# Designing a nanobody against a Bacillales acetyl-CoA acetyltransferase

The target is an acetyl-CoA acetyltransferase from Bacillales, possibly just one domain of it. The site consists mostly of strands, with adjoining loops, and mixes hydrophobic and charged side chains.

Target sequence: MGIQAGMQQRVLYQADNQYVQNLKSVRHHLHNVCRQHVNQLVQVQTMDGQIVTGRILGCDRGLFYLGVQQHGGQRAFFGSSDEAILTLVLYELLVITLLYT

Starting nanobody (VHH): QLQLVESGGGLVQAGGSMRLSCAASGTIEDYVMGWHRQAPGKQRELVARIIARFATYDDSVKGRFTISRDNTKNTVYLQMNSLKVEDTAVYYCAARLQPIGYGDDDGEEYWGQGTQVTVSS

Co-folded model of the target and the binder:
């Protein structure tokens, strides 16, 4: 008997259908960009005005992972002496620019 | 606060395989997880790290070792294949919280007590 008898529910928020479809489209597009450019050097601009340069490590469940150069030159805790991981919210990305090497 | 317990170490012949496990006391989804090792007389070195599903390996173990995670069991694994005598070391599980927005240099680090791996010729 898994039925929740007697529980009342009230919707507090429901996203607009078109908004949801746009987010799914953006998510799909950004995941493709991320998959196609893994380990490549990019510059990223965010809604908060951050401009960050780093290597694309991957995208997962609405998050975007960059490997970024550490200032100061000290070894990072996880063994990459020059690279730290920066986690960004995928939907806050405005521009991803491929940087040639 | 986060406790890590390694298991699965022991004695194995060169060319053999072994799987290490690291059980965490809490949710690991938001952590960078890693395996380090320290051989006698050497500094501790990173072997592998994983953020979400994306792994990075030391060159000495690429193609032989695989890091993976199971967030539903709060467990991280290190599958070690084609083991060599030089892989002999104490292996440590480590975690650092990965906040959104900034790098992880300021995050709190958690370490296990280590598990011995001995590869005999």
């Amino acid at each position: 008997m898994g039925i929740q008898a007697g529980m009342q529910q009230r919707v507090l928020y429901q996203a607009d259908n078109q908004y949801v479809q746009n987010l799914k489209s953006v998510r799909h597009h950004l995941h493709n960009v991320c998959r196609q450019h893994v380990n490549q050097l990019v510059q990223v601009q965010t809604m908060d005005g951050q401009i960050v340069t780093g290597r694309i490590l991957g995208c997962d469940r609405g998050l975007f992972y960059l490997g970024v150069q550490q200032h100061g030159g000290q070894r990072a805790f996880f063994g990459s002496s020059d690279e730290a991981i920066l986690t960004l919210v995928l939907y806050e990305l405005l521009v991803i620019t491929l940087l040639y090497t | 606060q986060l406790q890590l317990v390694e298991s699965g170490g022991g004695l194995v012949q060169a060319g053999g395989s072994m799987r290490l496990s690291c059980a965490a006391s809490g949710t690991i989804e938001d952590y960078v997880m890693g395996w380090h090792r320290q051989a006698p007389g050497k500094q501790r070195e990173l072997v592998a790290r994983i953020i979400a599903r994306f792994a990075t390996y030391d060159d000495s173990v690429k193609g032989r070792f695989t890091i993976s995670r199971d967030n539903t069991k709060n467990t991280v694994y290190l599958q070690m294949n084609s083991l060599k005598v030089e892989d002999t070391a104490v292996y440590y599980c480590a975690a650092r919280l990965q906040p959104i927005g900034y790098g992880d240099d300021d995050g709190e680090e958690y370490w296990g007590q280590g598990t011995q791996v001995t590869v005999s010729s």

Nothing here has been tested at the bench, and both the structures and the effects on binding are computed. Numbering is sequential along each chain, with no antibody scheme, and residues belong to the binder unless marked as the target's.

Initially, E29 in CDR1 pairs with target R61, CDR2 covers target L57 to D60 and Y65, and CDR3 runs along target I85 and T87. Each step modifies the current lead, the best design so far.

## CDR2 and its surroundings

Step 1 is I51V+A52S. I51 rests against target Y65 and I85, and A52 against target D60 and Y65. Predicted binding is stronger, and this becomes the current lead. V51 keeps both partners, S52 hydrogen-bonds to target D60, and framework H36 picks up target F77. A small hydroxyl plausibly suits the neighbouring carboxylate, though neither substitution is tested alone.

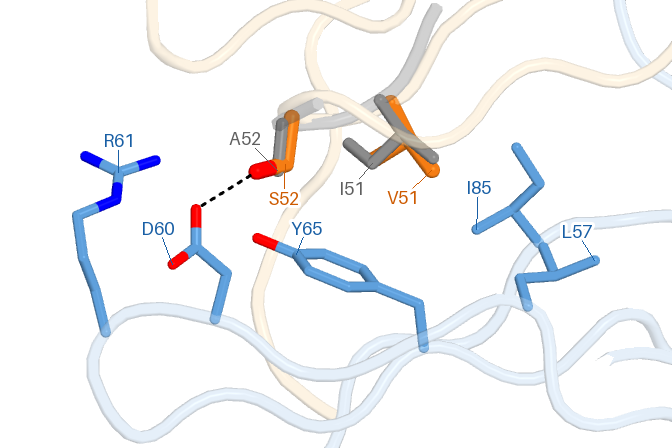
I51V+A52S near target D60, Y65 and I85, with old side chains gray, new ones orange and target residues blue. These views use one predicted model apiece and draw its polar contacts as dashes; the description keeps to bonds found in a majority of the models.

Step 2, R53K+F54M, changes an arginine salt-bridged to target D60 and a ring lying across target L57 to D60 and Y65. Predicted affinity falls sharply. The variant cannot be placed reliably on the target, perhaps because flexible methionine replaces a flat ring poorly, or because lysine pairs less well with the aspartate.

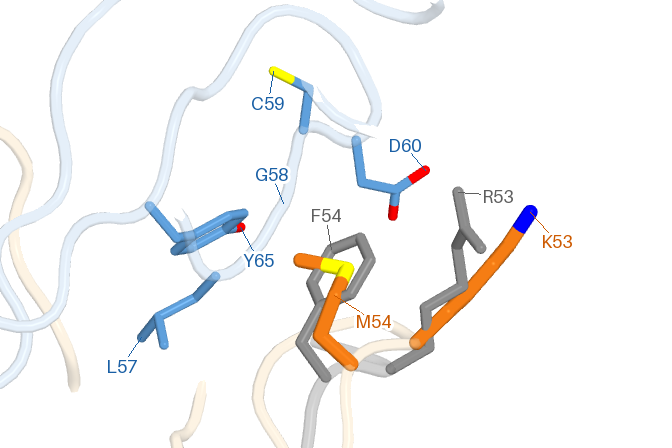
R53K+F54M beside target L57, G58, C59, D60 and Y65.

Step 3 combines D30N+A55P+P99R+E109I. P99 grazes target T87, and the others have no consistent partner. The set is predicted to be tolerated, without gain, so it is not kept. R99 and I109 only brush target T87 and F78, respectively, while Q98 loses target I85 and H36 loses target F77. The substituted positions seem peripheral here.

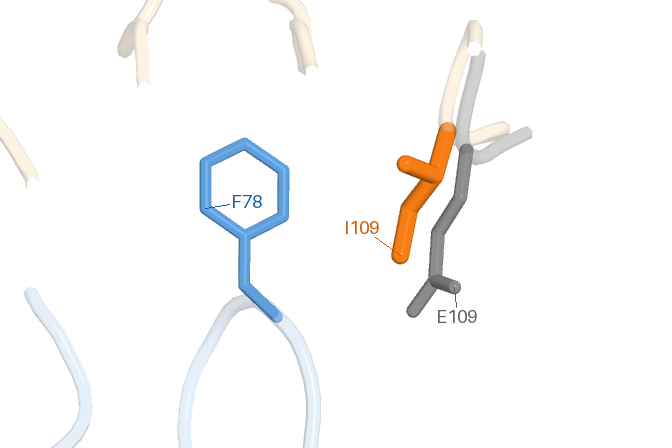
E109I next to target F78.

Step 4, S52F+A94I, replaces the serine bonded to target D60 and an alanine touching target F77. It scores far below the current lead, with no dependable binding geometry. Phenylalanine cannot make serine's hydrogen bond, and either larger side chain could crowd the interface.

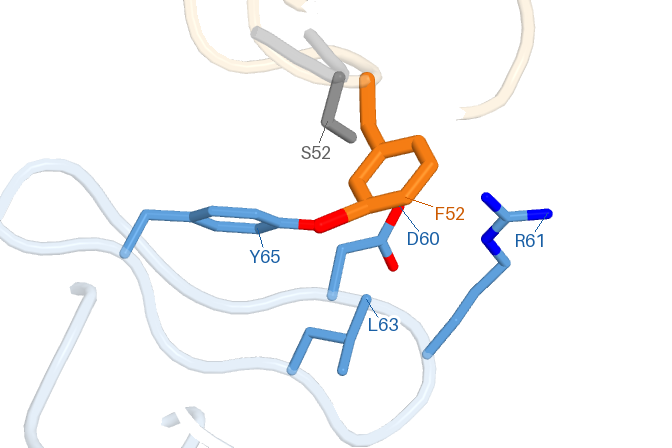
S52F among target D60, R61, L63 and Y65.

## CDR3 and the central binding face

In step 5, G34P+Y102W, the glycine has no regular target contact, while Y102 lies on target Q50, V52 and L86. Predicted binding is weaker. W102 adds target T46 and L88, but the nanobody shifts, and the R49 salt bridge moves from target E83 to D82. Proline may distort the backbone, or the larger ring may displace the binder.

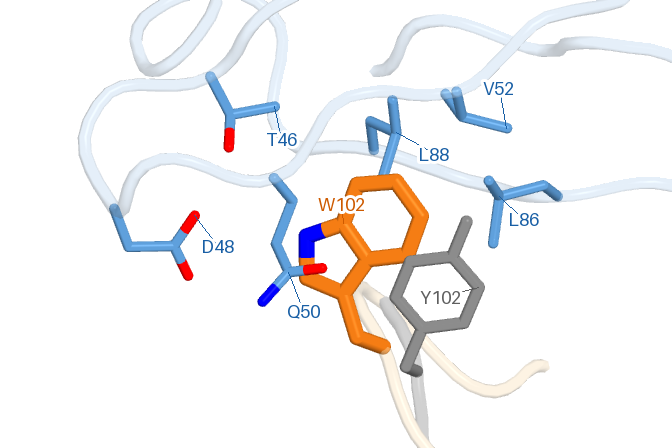
Y102W with target T46, Q50, V52, L86 and L88.

Step 6 is Q98L+Y102K, altering the same tyrosine and a glutamine hydrogen-bonded to the backbone of target I85. Predicted affinity is essentially unchanged, and the current lead stays. L98 touches target I85 without the bond, and K102 only skims target L86 and T87. Neither the bond nor the ring appears essential.

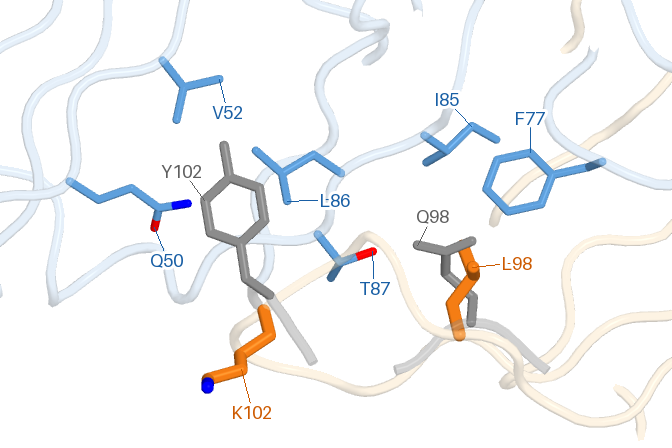
Q98L+Y102K near target Q50, V52, I85, L86 and T87.

Step 7, G34V+R49K, changes that glycine again, along with an arginine that touches target I85 and holds target E83 by both side chain and backbone. This is predicted to be severely damaging, and no credible complex emerges. Lysine keeps the charge but may not reproduce arginine's spread of hydrogen bonds, and valine may not fit at 34.

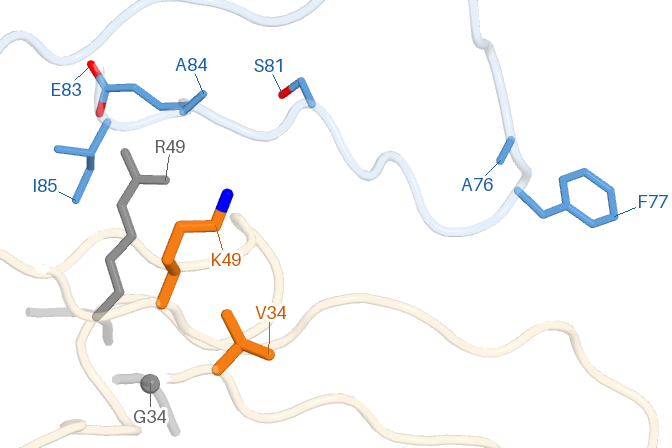
G34V+R49K with target F77, S81, E83 and I85.

Step 8 tries Q98R+Y102N, at the residues meeting target I85 and target Q50, V52 and L86. The pair is predicted to impair binding. R98 turns to target Y65 and T87, N102 retains only target Q50, and I100 moves from target L63 to T87. Lost hydrophobic contact may outweigh new hydrogen bonds, including one from R98 to target Y65.

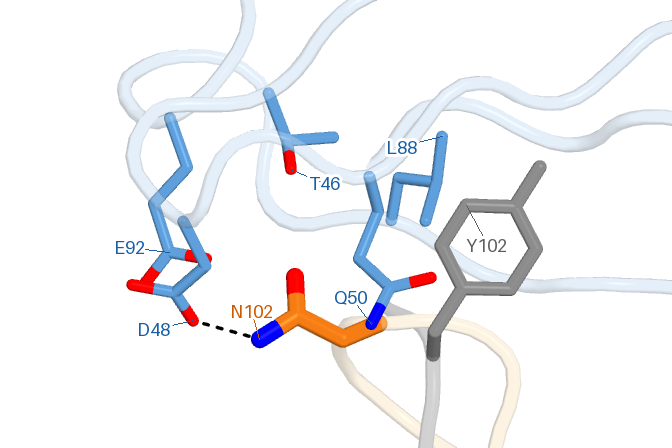
Y102N near target Q50 and L88, with the old binder laid onto the new pose.

Step 9, V32A+R96P, involves a valine against target I85 and an arginine against target F77 and F78. Predicted binding is much weaker, and the placement becomes uncertain. Both replacements offer less reach toward these hydrophobic residues, and proline could also strain the base of CDR3.

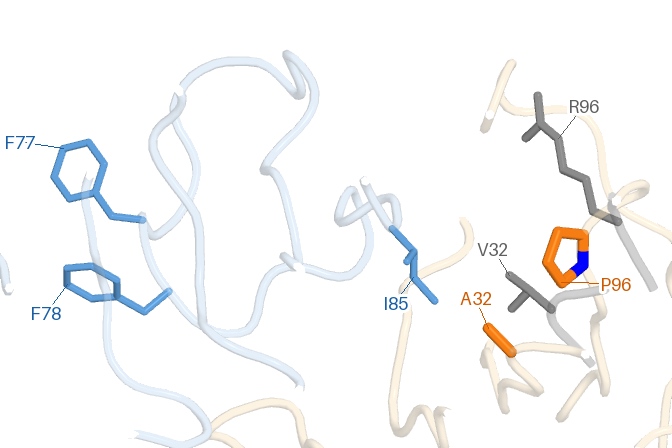
V32A+R96P beside target F77, F78 and I85.

Step 10 is P99R+I100P+Y102K+D105S. I100 touches target L63 and Y102 covers its patch around target V52, while the other two make little or no contact. The variant scores level with the current lead and is set aside. P100 keeps target L63 and adds target V89, whereas K102 hardly engages. Proline seems an adequate nonpolar substitute at 100.

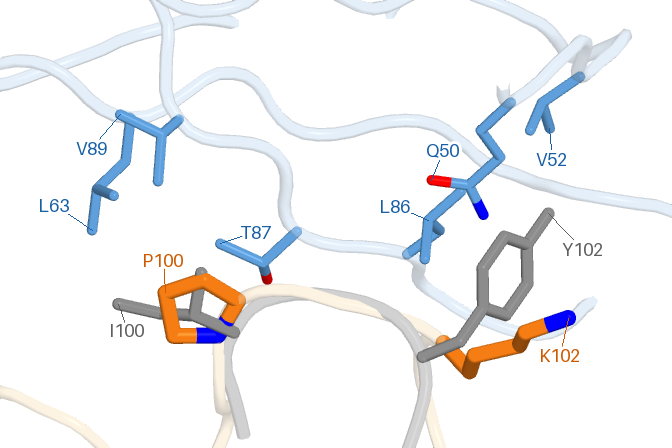
I100P+Y102K with target Q50, L63, L86 and V89.

Step 11 makes G34D+F54K+A94S+A95L. F54 spans target L57 to D60 and Y65, A94 meets target F77, A95 grazes target F77 and F78, and G34 has no partner. Predicted affinity falls steeply. With no trustworthy pose, the cause is open, but losing the ring and putting charge or bulk at small positions are candidates.

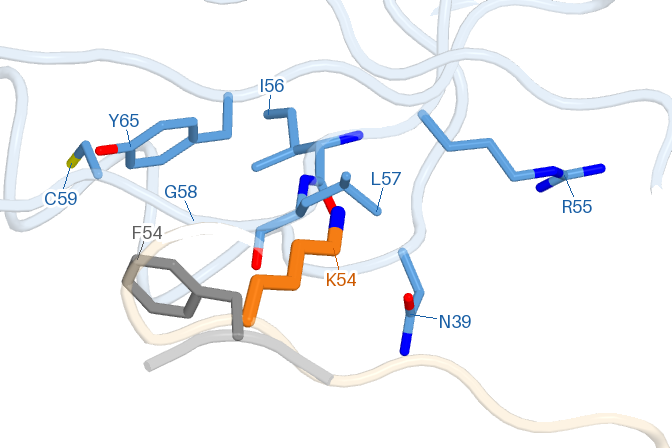
F54K near target R55, L57, C59 and Y65, with the variant laid onto the earlier design's pose.

Step 12 is P99R+Y102K+G103L+E109I. Of the old residues, only Y102 makes substantial contact, with target Q50, V52 and L86. The combination is predicted to be advantageous, and all four substitutions join the current lead.

L103 settles against target V68, A84 and L86, and I109 reaches target F77 and F78. D104 now pairs backbone to backbone with target I85, which Q98 releases. Leucine covering a hydrophobic patch is an attractive explanation, since the other three substitutions appeared in neutral variants, but no step isolates it.

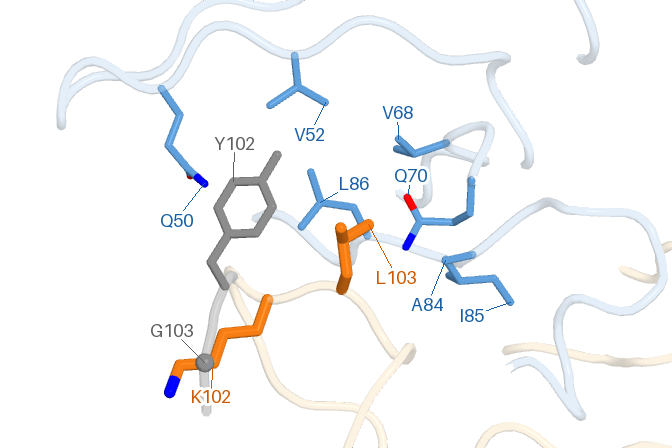
Y102K+G103L among target Q50, V52, V68, A84 and L86.

## Around target R55 and the E83 to V89 strand

Step 13 tries R49Y+S52V+Q98L+G101N. R49 bonds to target E83, S52 to target D60 and G101 to the backbone of target T87, while Q98 makes only glancing contacts. The result scores far below the current lead. Those bonds all disappear, Y49 turns to target N39, R55, F77 and F78, and F54 loses target D60 and Y65. The original polar contacts probably help keep the loops aligned.

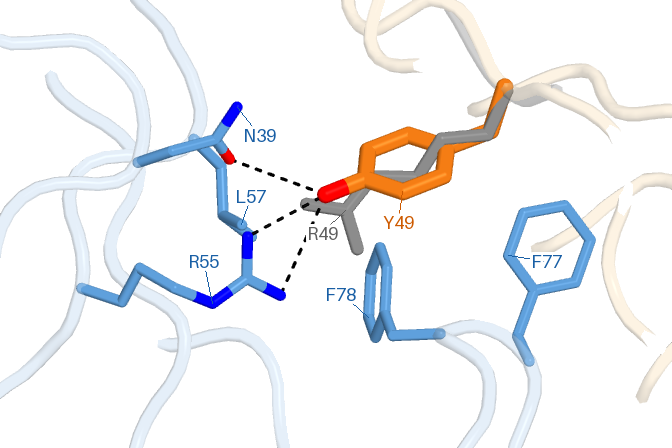
R49Y with target N39, R55, F77 and F78, the old binder laid onto the new pose.

Step 14, T56M+A94Y+A95Y+R96W, replaces a threonine hydrogen-bonded to target R55 and three residues on or near target F78. Predicted binding is far weaker. M56 finds target L57, E83 and I85, but neither tyrosine holds a contact, and W96 lies on target R75. Three consecutive aromatics may be too bulky for the base of CDR3.

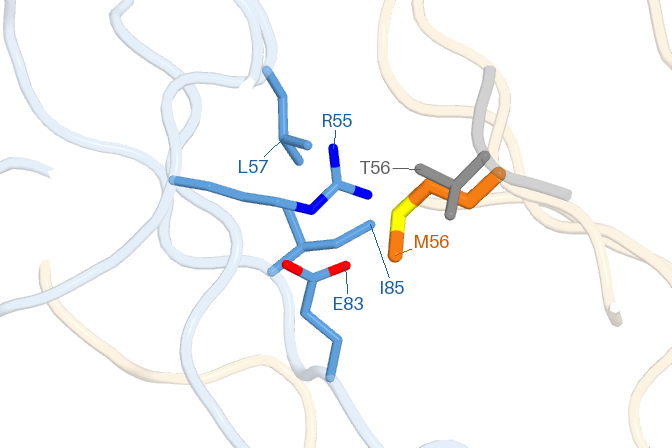
T56M beside target R55, L57, E83 and I85.

Step 15 is G34A+F54W+G101Y+L103W. G34 brushes target F78, F54 covers the strand around target G58, G101 pairs with target T87, and L103 sits on target V68, A84 and L86. These enlargements are predicted to impair binding greatly. Yet the tryptophans keep most of the earlier partners, and Y101 adds target L88, V89 and E92. Although T56 loses its bond to target R55, the contacts do not explain so large a drop.

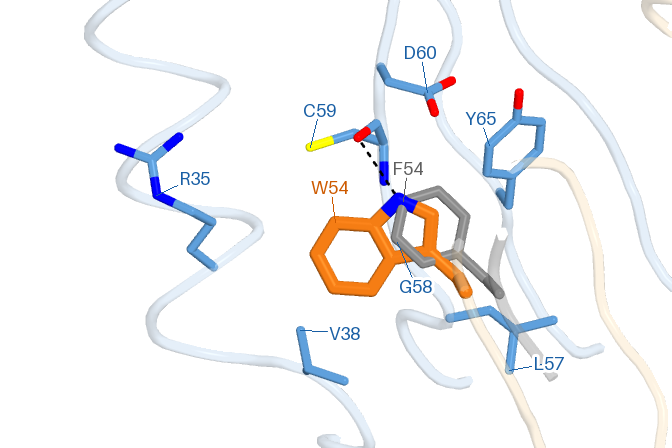
F54W with target V38, L57, G58, C59 and Y65.

Step 16, G34I+I100T, changes the glycine near target F78 and the isoleucine on target L63. Predicted affinity falls. I34 finds no lasting partner, T100 touches target V89 instead, and T56 again lets go of target R55. Uncovering target L63 or crowding position 34 could be responsible.

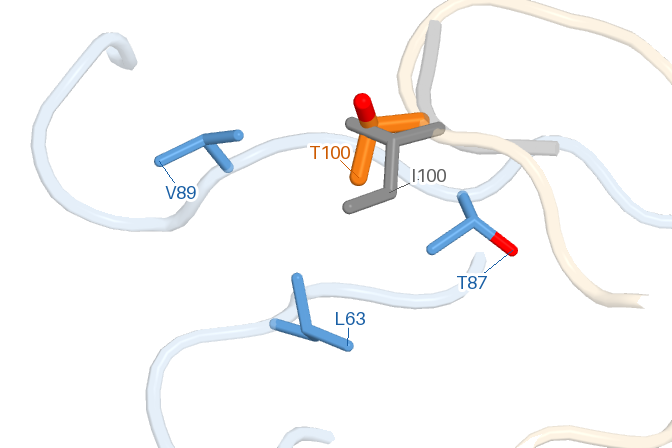
I100T near target L63, T87 and V89.

In step 17, R49N+L103Q, the old residues are the arginine paired with target E83 and the leucine on target V68, A84 and L86. The change is predicted to be very damaging. The binder shifts, N49 scarcely reaches target E83, and Q103 lies against target V52 and L86. Neutral amides probably replace neither a salt bridge nor a hydrophobic contact well.

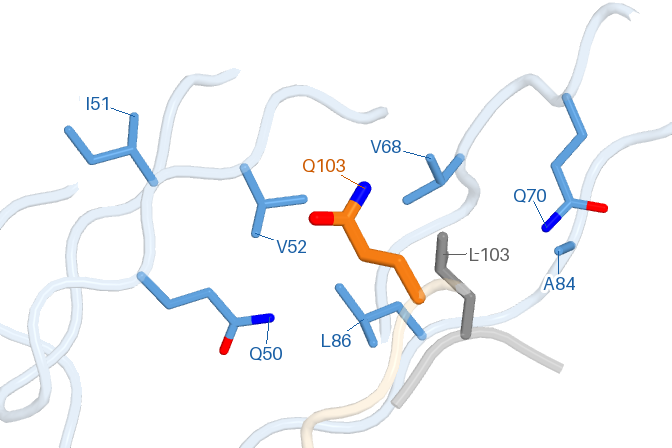
L103Q among target V52, V68, A84 and L86.

Step 18 is D30N+Q98L. D30 has no stable partner, and Q98 lightly touches target L63, Y65 and T87. The pair is predicted to improve binding, and both are carried forward. L98 rests on target I85 and N30 stays free, while E29 gains packing against target R61 and D105 against target A84. Unlike in step 6, glutamine has no hydrogen bond to give up, which may favor leucine, though D30N could also contribute.

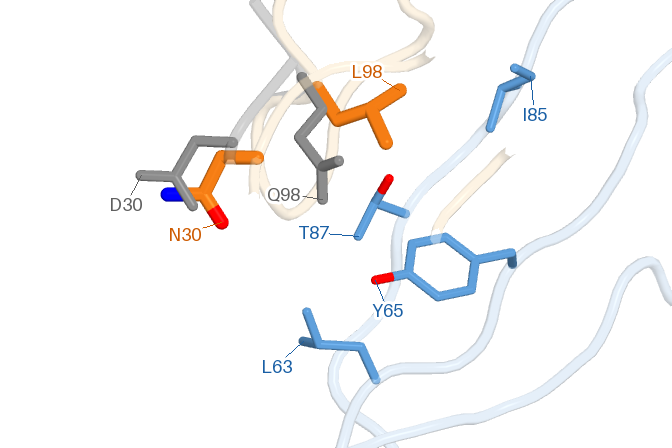
D30N+Q98L with target L63, Y65, I85 and T87.

Step 19, T56Q+I100P, alters the threonine bonded to target R55 and the isoleucine on target L63. Predicted binding is about the same, so neither is adopted. Both new residues make only faint contact, but L98 gains target Y65 and K102 forms a backbone hydrogen bond with target T87, possibly offsetting the losses.

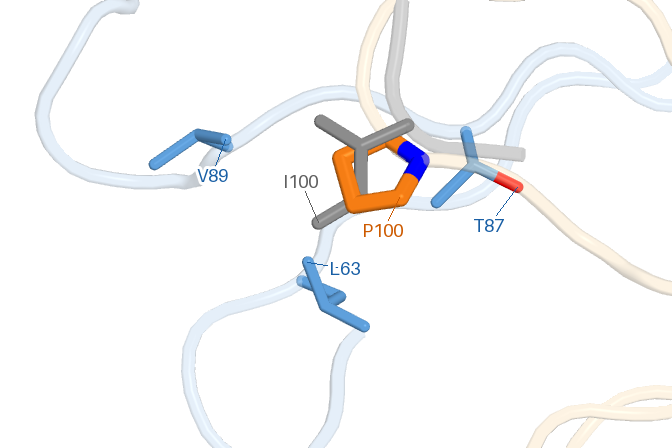
I100P beside target L63, T87 and V89.

## The whole interface

The best design comes from step 18 and carries D30N+I51V+A52S+Q98L+P99R+Y102K+G103L+E109I. Its predicted binding is far stronger than the starting nanobody's, with moderate confidence in the modelled interface.

Final sequence: QLQLVESGGGLVQAGGSMRLSCAASGTIENYVMGWHRQAPGKQRELVARIVSRFATYDDSVKGRFTISRDNTKNTVYLQMNSLKVEDTAVYYCAARLLRIGKLDDDGEIYWGQGTQVTVSS

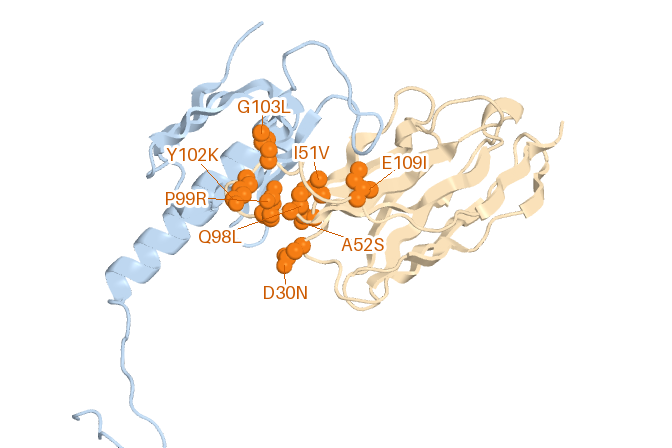
The final complex, with the target pale blue, the binder pale orange and side chains that differ from the start as orange spheres.

Because substitutions always come in groups, preferences at single positions are inferred. In CDR2, the predictions favor arginine at 49 for target E83, a small hydrogen-bond donor at 52 and arginine at 53 for target D60, and phenylalanine at 54 across target L57 to D60 and Y65. E29 and T56 add polar contacts with target R61 and R55.

They also favor medium-sized aliphatic side chains on the hydrophobic surfaces: V32, V51 and L98 around target I85, isoleucine or proline at 100 near target L63, and L103 on target V68, A84 and L86. G101 and D104 tie CDR3 to the backbone of target T87 and I85, while positions 99 and 102 are more permissive.

The predictions argue against replacing G34, R49 or F54, or reworking positions 94 to 96, since every variant that does so scores lower. They give no support to adding large aromatics simply to touch more of the target.